Interviewer: The target is a HEPN domain protein from Archaea, with this sequence: MSEEIFIISKNPIRAKALLDMAKERLEDIKKETKTYKIIEQYYEVAKEIIISLMYSNGFKTLSHKLLIEYLEKNYSKFFDREEFILIDELRRLRNGIVYYGKRIDSIFLRNKESQIKKVINKLLKVCRDNSRESS

The starting minibinder is: HLSEAEKARIRREIAILKAQLKAIFKRLQELYAIFGGQGIDPESIRLEAEYTAINDRVHVLEDKL

Predicted structure:
């Protein structure tokens, strides 16, 4: 067991609640106009989906980096290397925004938003496939 | 661009913060064994918030190096 990853009882109810919240947040992004808020919300969506996967499998972490490592270790066949790099870039941008008030140029979203959406859709597909295996 | 002195200061701060995280992680393991890892008991709520804040700080500092 990783020092920073907890083994807990599987929690499908909390996993579903987080997934539903992530889907609602994803729709709400369409209403946002500020680049930094859109980036924060995209990262939050990805985080909630990964936490949902962890809860349904009986794991918990309080570390943003370990969320990405968990996905890499257990779901690497579903994602390209560049997609893990993109999630980590969102994490770093979110930290710059939250702790330093960093302003992000809108060109970032013009260049990367399609790829971000693709990664999020893959995360959602992984959740659907994980649910079907448990039935 | 960080100087070597600035990098050394950052590494020392990270080491202090990681020691705090280790202590909190150990206590949370004990609480999760009692309460199932839901994090809804008052001590877990406080410690999870503290862990998250400290861990975010560590990663922000690491990203500077």
């Amino acid at each position: 067991m990783s020092e920073e990853i907890f083994i807990i009882s599987k929690n499908p109810i909390r996993a579903k609640a987080l997934l539903d919240m992530a889907k609602e947040r994803l729709e709400d992004i369409k209403k946002e106009t500020k680049t930094y808020k859109i980036i924060e919300q995209y990262y939050e969506v990805a985080k909630e989906i990964i936490i949902s996967l962890m809860y349904s499998n009986g794991f918990k972490t309080l570390s943003h980096k370990l969320l990405i490592e968990y996905l890499e270790k257990n779901y690497s066949k579903f994602f390209d290397r560049e997609e893990f790099i993109l999630i980590d870039e969102l994490r770093r941008l979110r930290n710059g925004i939250v702790y330093y008030g960093k302003r992000i140029d809108s060109i970032f979203l013009r260049n990367k938003e399609s790829q971000i959406k693709k990664v999020i859709n893959k995360l959602l597909k992984v959740c659907r496939d994980n649910s079907r295996e448990s039935s | 661009h960080l100087s070597e002195a600035e990098k050394a200061r950052i590494r020392r701060e990270i080491a202090i913060l990681k020691a705090q995280l280790k202590a909190i992680f150990k206590r949370l393991q004990e609480l999760y064994a009692i309460f199932g890892g839901q994090g809804i008991d008052p001590e877990s709520i406080r410690l999870e918030a503290e862990y998250t804040a400290i861990n975010d700080r560590v990663h922000v500092l690491e990203d500077k190096l």

Designer: All structures and binding effects here are computed; none of these binders has been made or measured.

Interviewer: What happens with G to A at position 36 and D to T at position 63 of the binder?

Designer: Predicted affinity is lower. D63, in the second helix, forms a salt bridge with target R91 and rests against R92, whereas neutral T63 only grazes target Y100. Losing that charge may matter, but the mutation at loop position 36, which hardly meets the target, could also contribute.

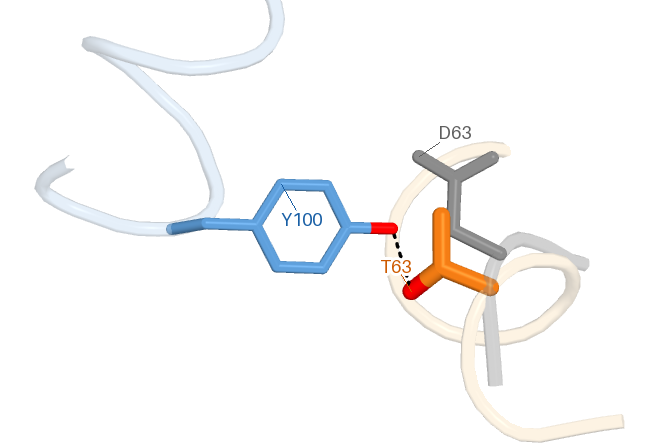
D to T at position 63 near target Y100, with the old side chain gray, the new one orange and target residues blue. Each close-up shows one of several predicted models, with close polar atoms joined by dashes; the discussion ignores those that don't recur across predictions.

Interviewer: And F to W at position 25, L to Q at position 28 and Y to V at position 32?

Designer: The calculation strongly disfavors this candidate and finds no reliable binding arrangement. All three original residues, on the first helix, press against target F6, and Y32 also hydrogen-bonds to target K60. Changing their size and polarity together probably disrupts a hydrophobic pocket for F6.

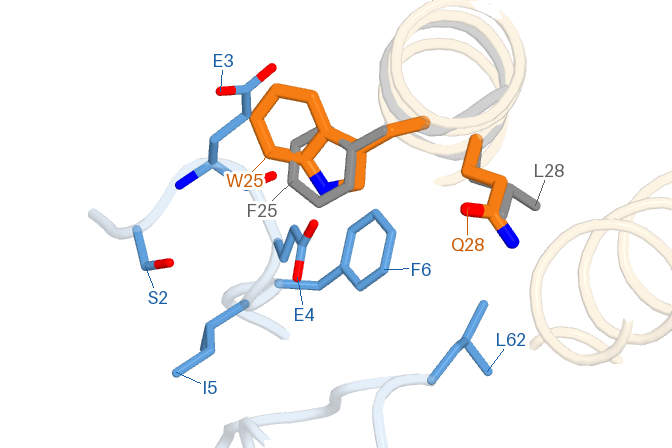
F to W at position 25 and L to Q at position 28, with target E4, I5, F6 and L62.

Interviewer: What about Q to Y at position 29, Y to F at position 32 and D to E at position 56?

Designer: Predicted affinity is much lower, and the binder's placement is uncertain. Q29 borders target F6, and F32 lacks the hydroxyl available for bonding to target K60. D56 pairs with target R94 and hydrogen-bonds to H64 and Y99, a network a longer acid might not fit. Any of the three could be responsible.

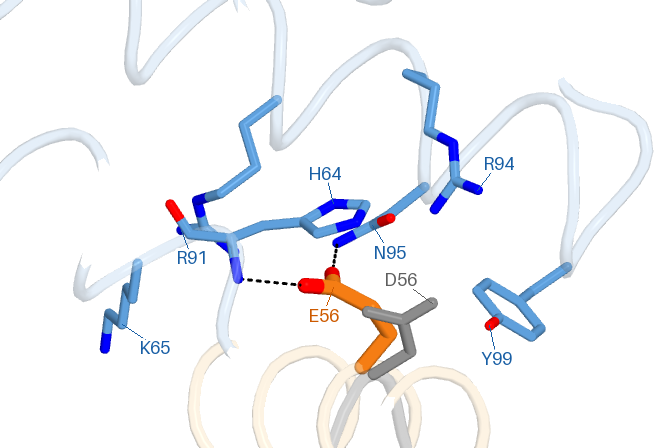
D to E at position 56, with target H64, R94 and Y99.

Interviewer: Next is F to R at position 25, E to L at position 50 and T to E at position 52.

Designer: This candidate is disfavored by the calculation. R25 makes salt bridges with target E3 and E4, but loses the phenylalanine's contact with I5. Position 50 stays off the interface, and E52 puts a charge near the target's hydrophobic L62. The new charge pairs apparently fail to offset the combined costs.

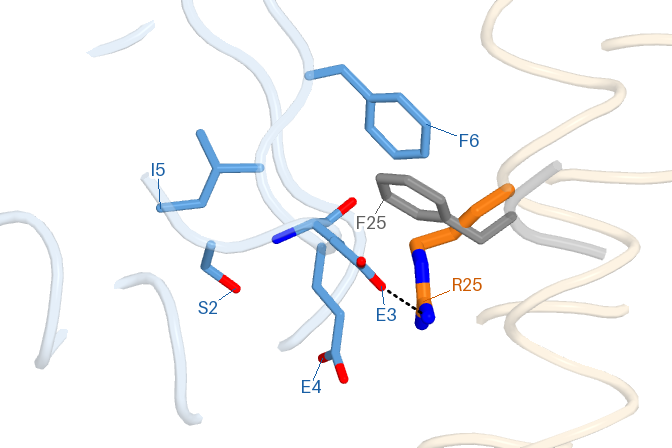
F to R at position 25, with target E3, E4, I5 and F6.

Interviewer: How about R to A at position 57 with D to E at position 63?

Designer: Predicted affinity is essentially unchanged, so the reference stays. R57 only brushes target Y100 and has little to lose. E63 gives up the contacts with target R91 and R92, perhaps compensated by its retained charge or by new hydrogen bonds from binder Q29 and G37 to target I7 and R14.

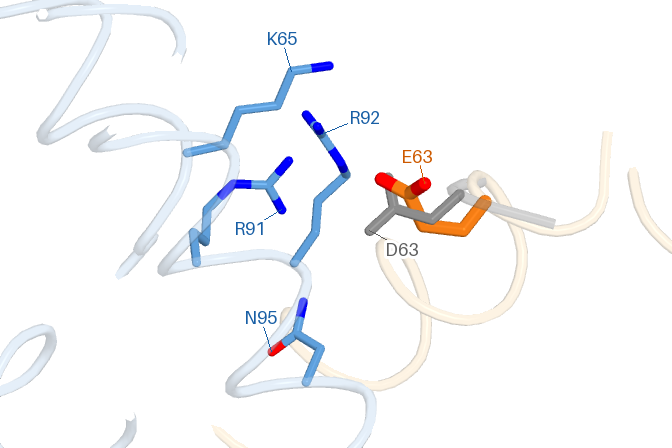
D to E at position 63, with target R91 and R92.

Interviewer: And L to M at position 28 with V to A at position 60?

Designer: The prediction is for lower affinity. M28 lies against target L62 instead of F6, and binder Q29 also leaves F6. The smaller A60 still touches target N95, Y99 and Y100, adding a backbone hydrogen bond to Y100. Looser packing around F6 is a plausible cause, though the mutations are not separated.

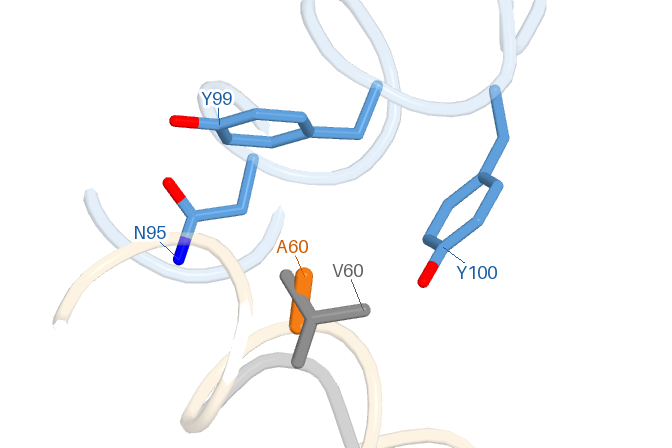
V to A at position 60, with target N95, Y99 and Y100.

Interviewer: What does Y to F at position 51 do alone?

Designer: It lowers predicted affinity. F51, in the second helix, keeps the tyrosine's contact with target L62 and adds one with E4, so the contacts do not explain the drop. The hydroxyl may simply suit a spot so close to an acid.

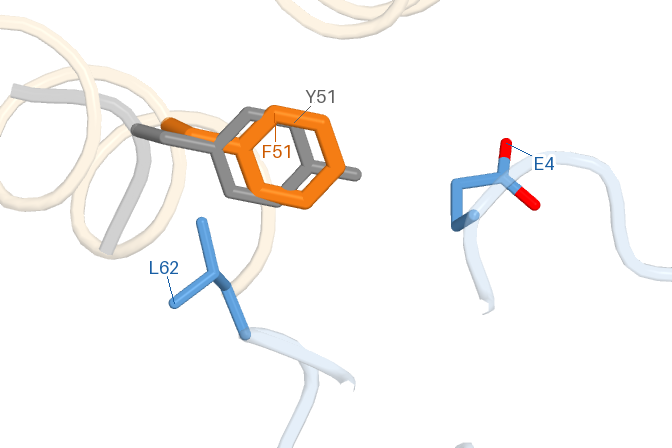
Y to F at position 51, with target E4 and L62.

Interviewer: What about L to V at position 28 with G to A at position 36?

Designer: The calculation disfavors the pair and cannot place the binder with confidence. Valine is shorter than the leucine that meets target F6, and less suited to a helix. Alanine may restrict the loop near target I8 and S9. Either could contribute.

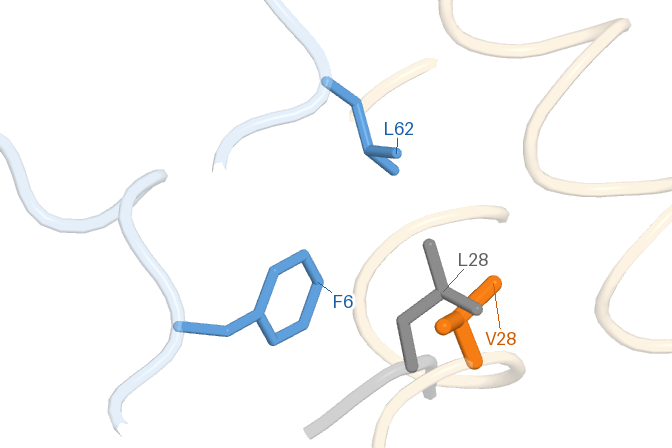
L to V at position 28, with target F6 and L62.

Interviewer: Now G to A at position 37 and T to I at position 52.

Designer: Predicted affinity is higher, and this candidate becomes the reference. In the loop, A37 keeps the backbone hydrogen bond to target K60 and now also touches I8. I52 settles against target L62, which threonine only grazes. Both put nonpolar surface against nonpolar surface, a likely source of their joint gain.

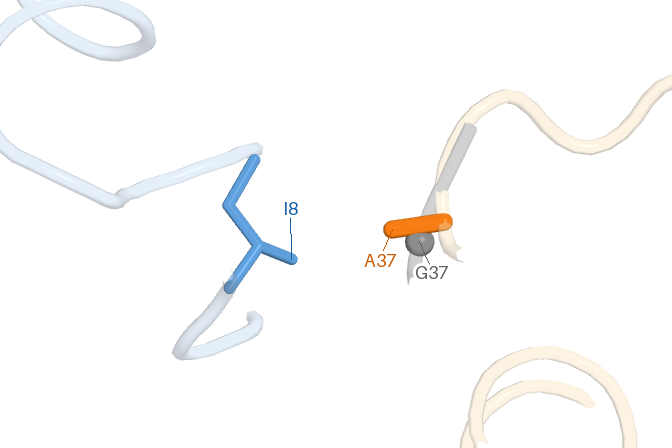
G to A at position 37, with target I8.

Interviewer: On that background, what about F to R at position 25, Q to G at position 38 and H to D at position 59?

Designer: The calculation favors this candidate, making it the new reference. D59 keeps the histidine's contact with target K65 and adds a salt bridge to R91, while binder D63 gains one to K65. More acid plausibly suits this basic patch. Position 38 remains peripheral, and R25 loses contact with target E3 and I5, so the mutations need not all be helping.

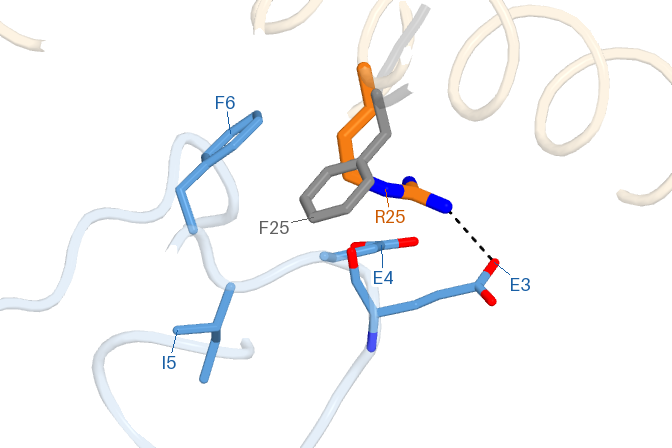
F to R at position 25, with target E3, E4, I5 and F6.

Interviewer: And L to A at position 28 with E to Q at position 62?

Designer: Predicted affinity is far lower, with no dependable model of the complex. Alanine removes most of the side chain that meets target F6, and glutamine cannot reproduce E62's salt bridge with target K65. Both ends of the interface probably suffer.

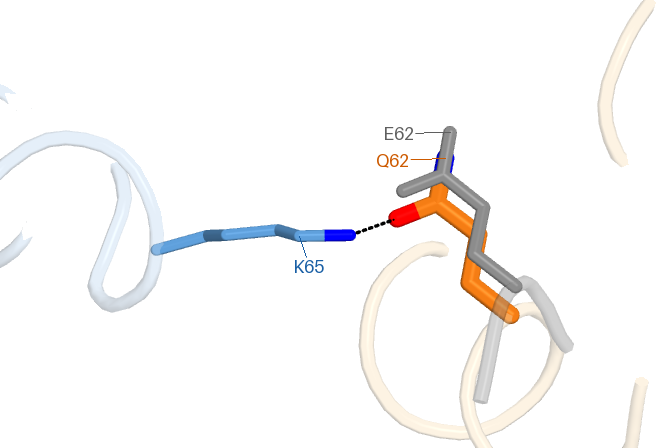
E to Q at position 62, with target K65.

Interviewer: What comes of Q to M at position 29 and G to S at position 38?

Designer: They are strongly disfavored by the calculation. M29 still touches target F6, and S38 makes backbone hydrogen bonds to target R14 and K60. However, binder R25, L28 and A37 lose their respective contacts with target E4, F6 and I8. The lost packing seems to outweigh the added bonds.

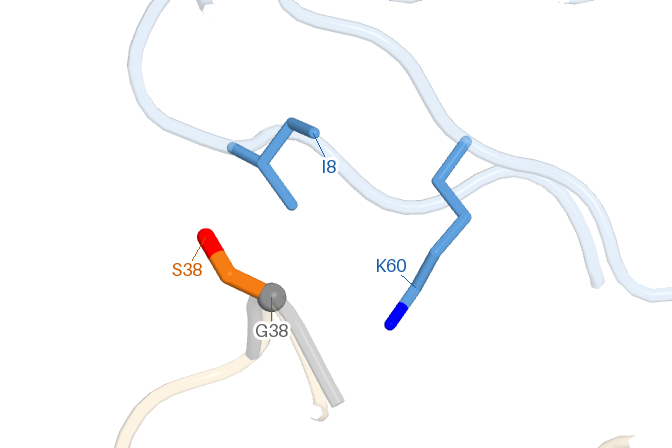
G to S at position 38, with target I8 and K60.

Interviewer: Consider R to F at position 25, D to Q at position 59 and D to W at position 63.

Designer: Predicted affinity drops sharply. F25 regains target I5, but the two replaced acids take with them salt bridges to target K65, R91 and R92. Bulky W63 lies against target Y100 instead, and binder D56 loses its links to target H64 and R94. Disruption at the basic patch is the likeliest explanation.

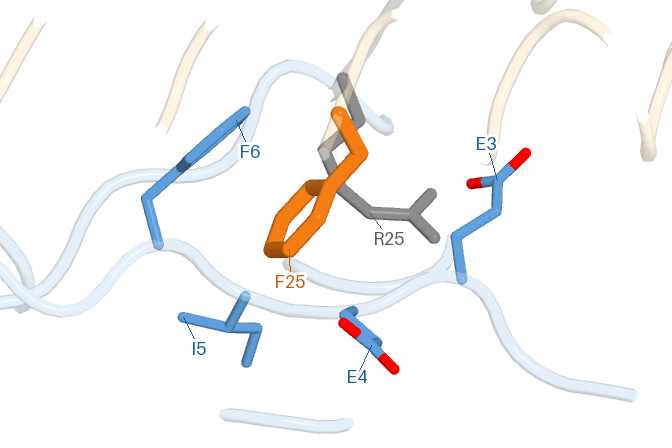
R to F at position 25, with target E3, E4, I5 and F6.

Interviewer: What about I to M at position 52, N to E at position 55 and D to Q at position 63?

Designer: Again, predicted affinity is much lower. M52 keeps target L62 and reaches H64, but E55 brings a negative charge close to target E3, and Q63 forfeits the aspartate's salt bridges. Binder R25 and L28 also come away from target F6. Repulsion and lost attraction may both be at work.

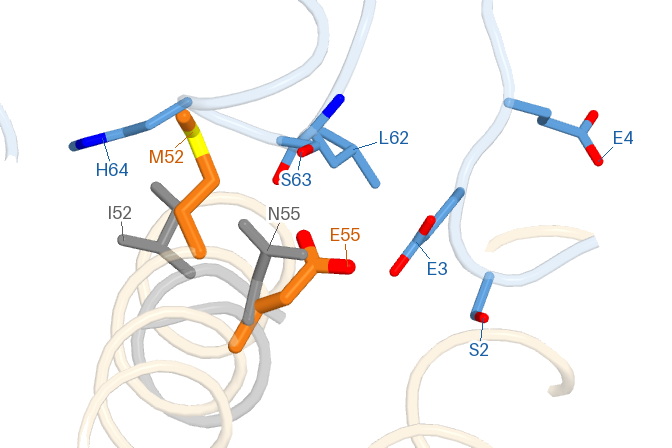
N to E at position 55 and I to M at position 52, with target E3, L62, S63 and H64.

Interviewer: And L to V at position 28 with R to N at position 57?

Designer: This pair is heavily disfavored by the calculation. V28 still touches target F6, and N57 loses only a glancing contact with target Y100, so the contacts leave so large a drop unexplained. Both new residues are poorer helix formers, which might contribute.

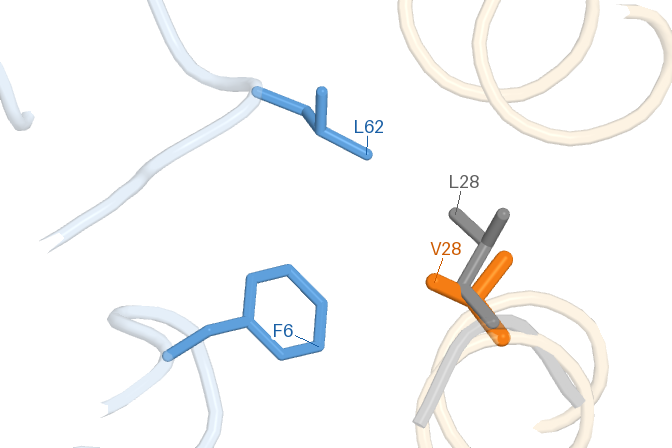
L to V at position 28, with target F6 and L62.

Interviewer: Next, R to L at position 25, D to N at position 59 and E to D at position 62.

Designer: Predicted affinity falls a long way. L25 keeps target F6 but not E4, and neutral N59 loses the salt bridge to target R91, although D62 still pairs with target K65. Binder L28 and A37 also separate from target F6 and I8, suggesting that the damage is spread out.

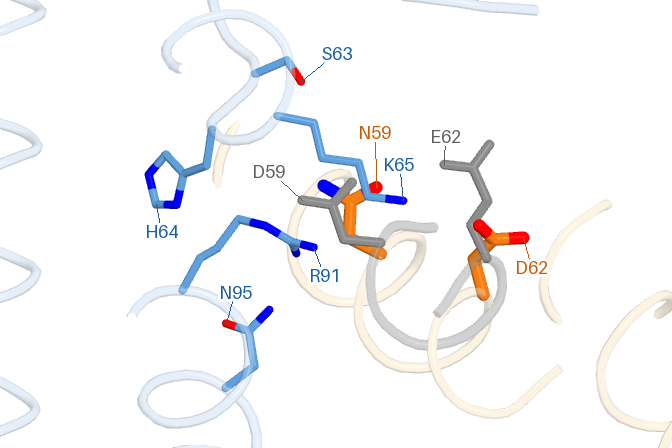
D to N at position 59 and E to D at position 62, with target K65 and R91.

Interviewer: What does I to L at position 52 do?

Designer: Predicted affinity stays about level, and the reference keeps isoleucine. Leucine meets target L62 too, so the exact branching appears unimportant.

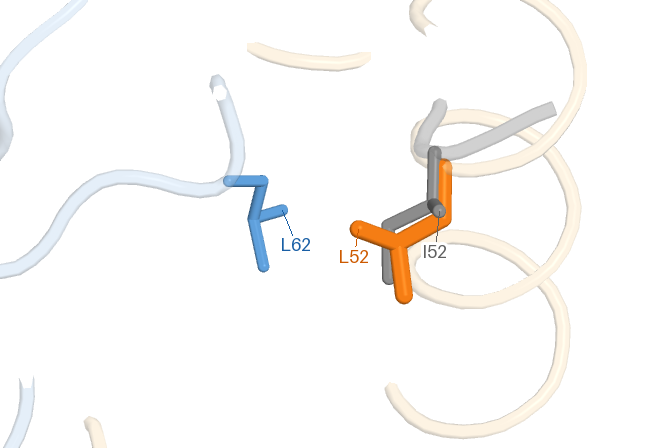
I to L at position 52, with target L62.

Interviewer: And R to F at position 25 by itself?

Designer: Predicted affinity is higher, and the mutation is carried forward. Arginine touches target E4 and F6, while the ring covers E3 through F6, and binder Y51 gains a hydrogen bond to target E4. Broad packing seems worth more here than positive charge. That suggests the earlier gain with R25 comes from the accompanying mutations at positions 38 and 59.

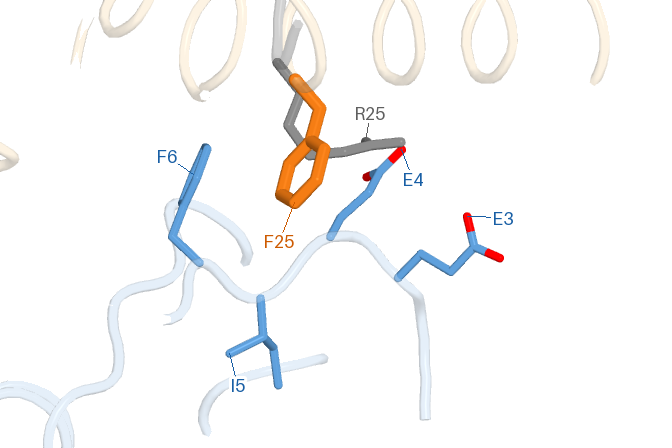
R to F at position 25, with target E3, E4, I5 and F6.

Interviewer: What about I to V at position 52?

Designer: The calculation has no clear preference, so isoleucine stays. The smaller valine still reaches target L62, which may be all this position requires.

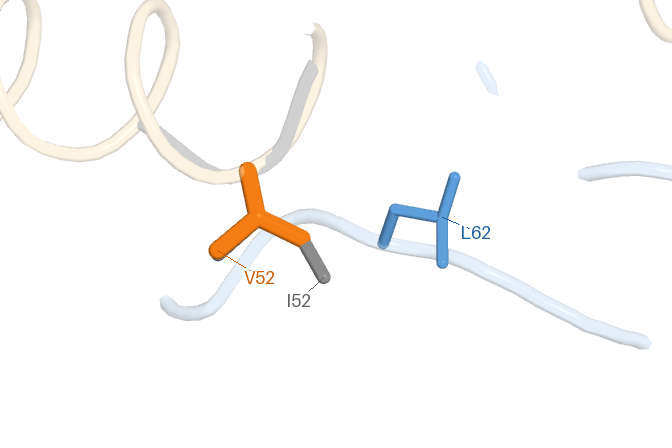
I to V at position 52, with target L62.

Interviewer: Which design comes out best?

Designer: The current reference, carrying A37, G38, I52 and D59, with the original F25 restored. Its predicted affinity is far higher than the starting design's, and its modelled interface is confident. Its sequence is: HLSEAEKARIRREIAILKAQLKAIFKRLQELYAIFGAGGIDPESIRLEAEYIAINDRVDVLEDKL

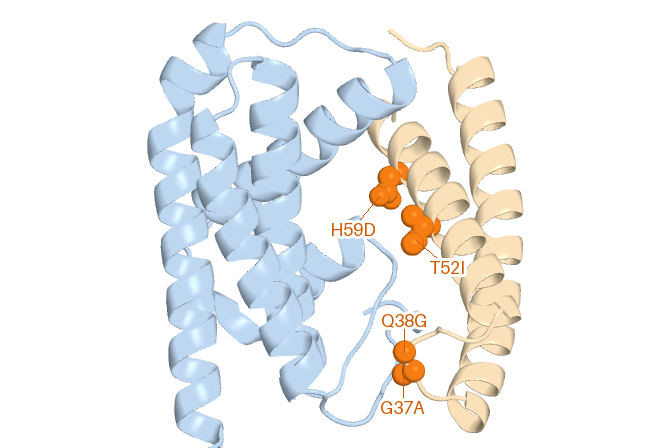
The final complex, with the target pale blue, the binder pale orange and side chains that differ from the start as orange spheres.

Interviewer: So what does this target want from a binder?

Designer: The predictions favor enclosing target F6 with binder F25, L28, Q29 and Y32, and placing a small A37 against target I8. Beside target L62, they favor tyrosine over phenylalanine at position 51 and accept isoleucine, leucine or valine at position 52. Binder V60 supplies nonpolar contact with target N95 and Y100.

The favored design also meets the target's basic residues with acids: E48 for target K60, D56 for R94, and D59, E62 and D63 for the patch around K65 and R91.

The calculation disfavors candidates that replace L28, neutralize the acids at positions 59, 62 or 63, or put an acid at position 55 near target E3. Those warnings come from combined mutations, so each is tentative on its own.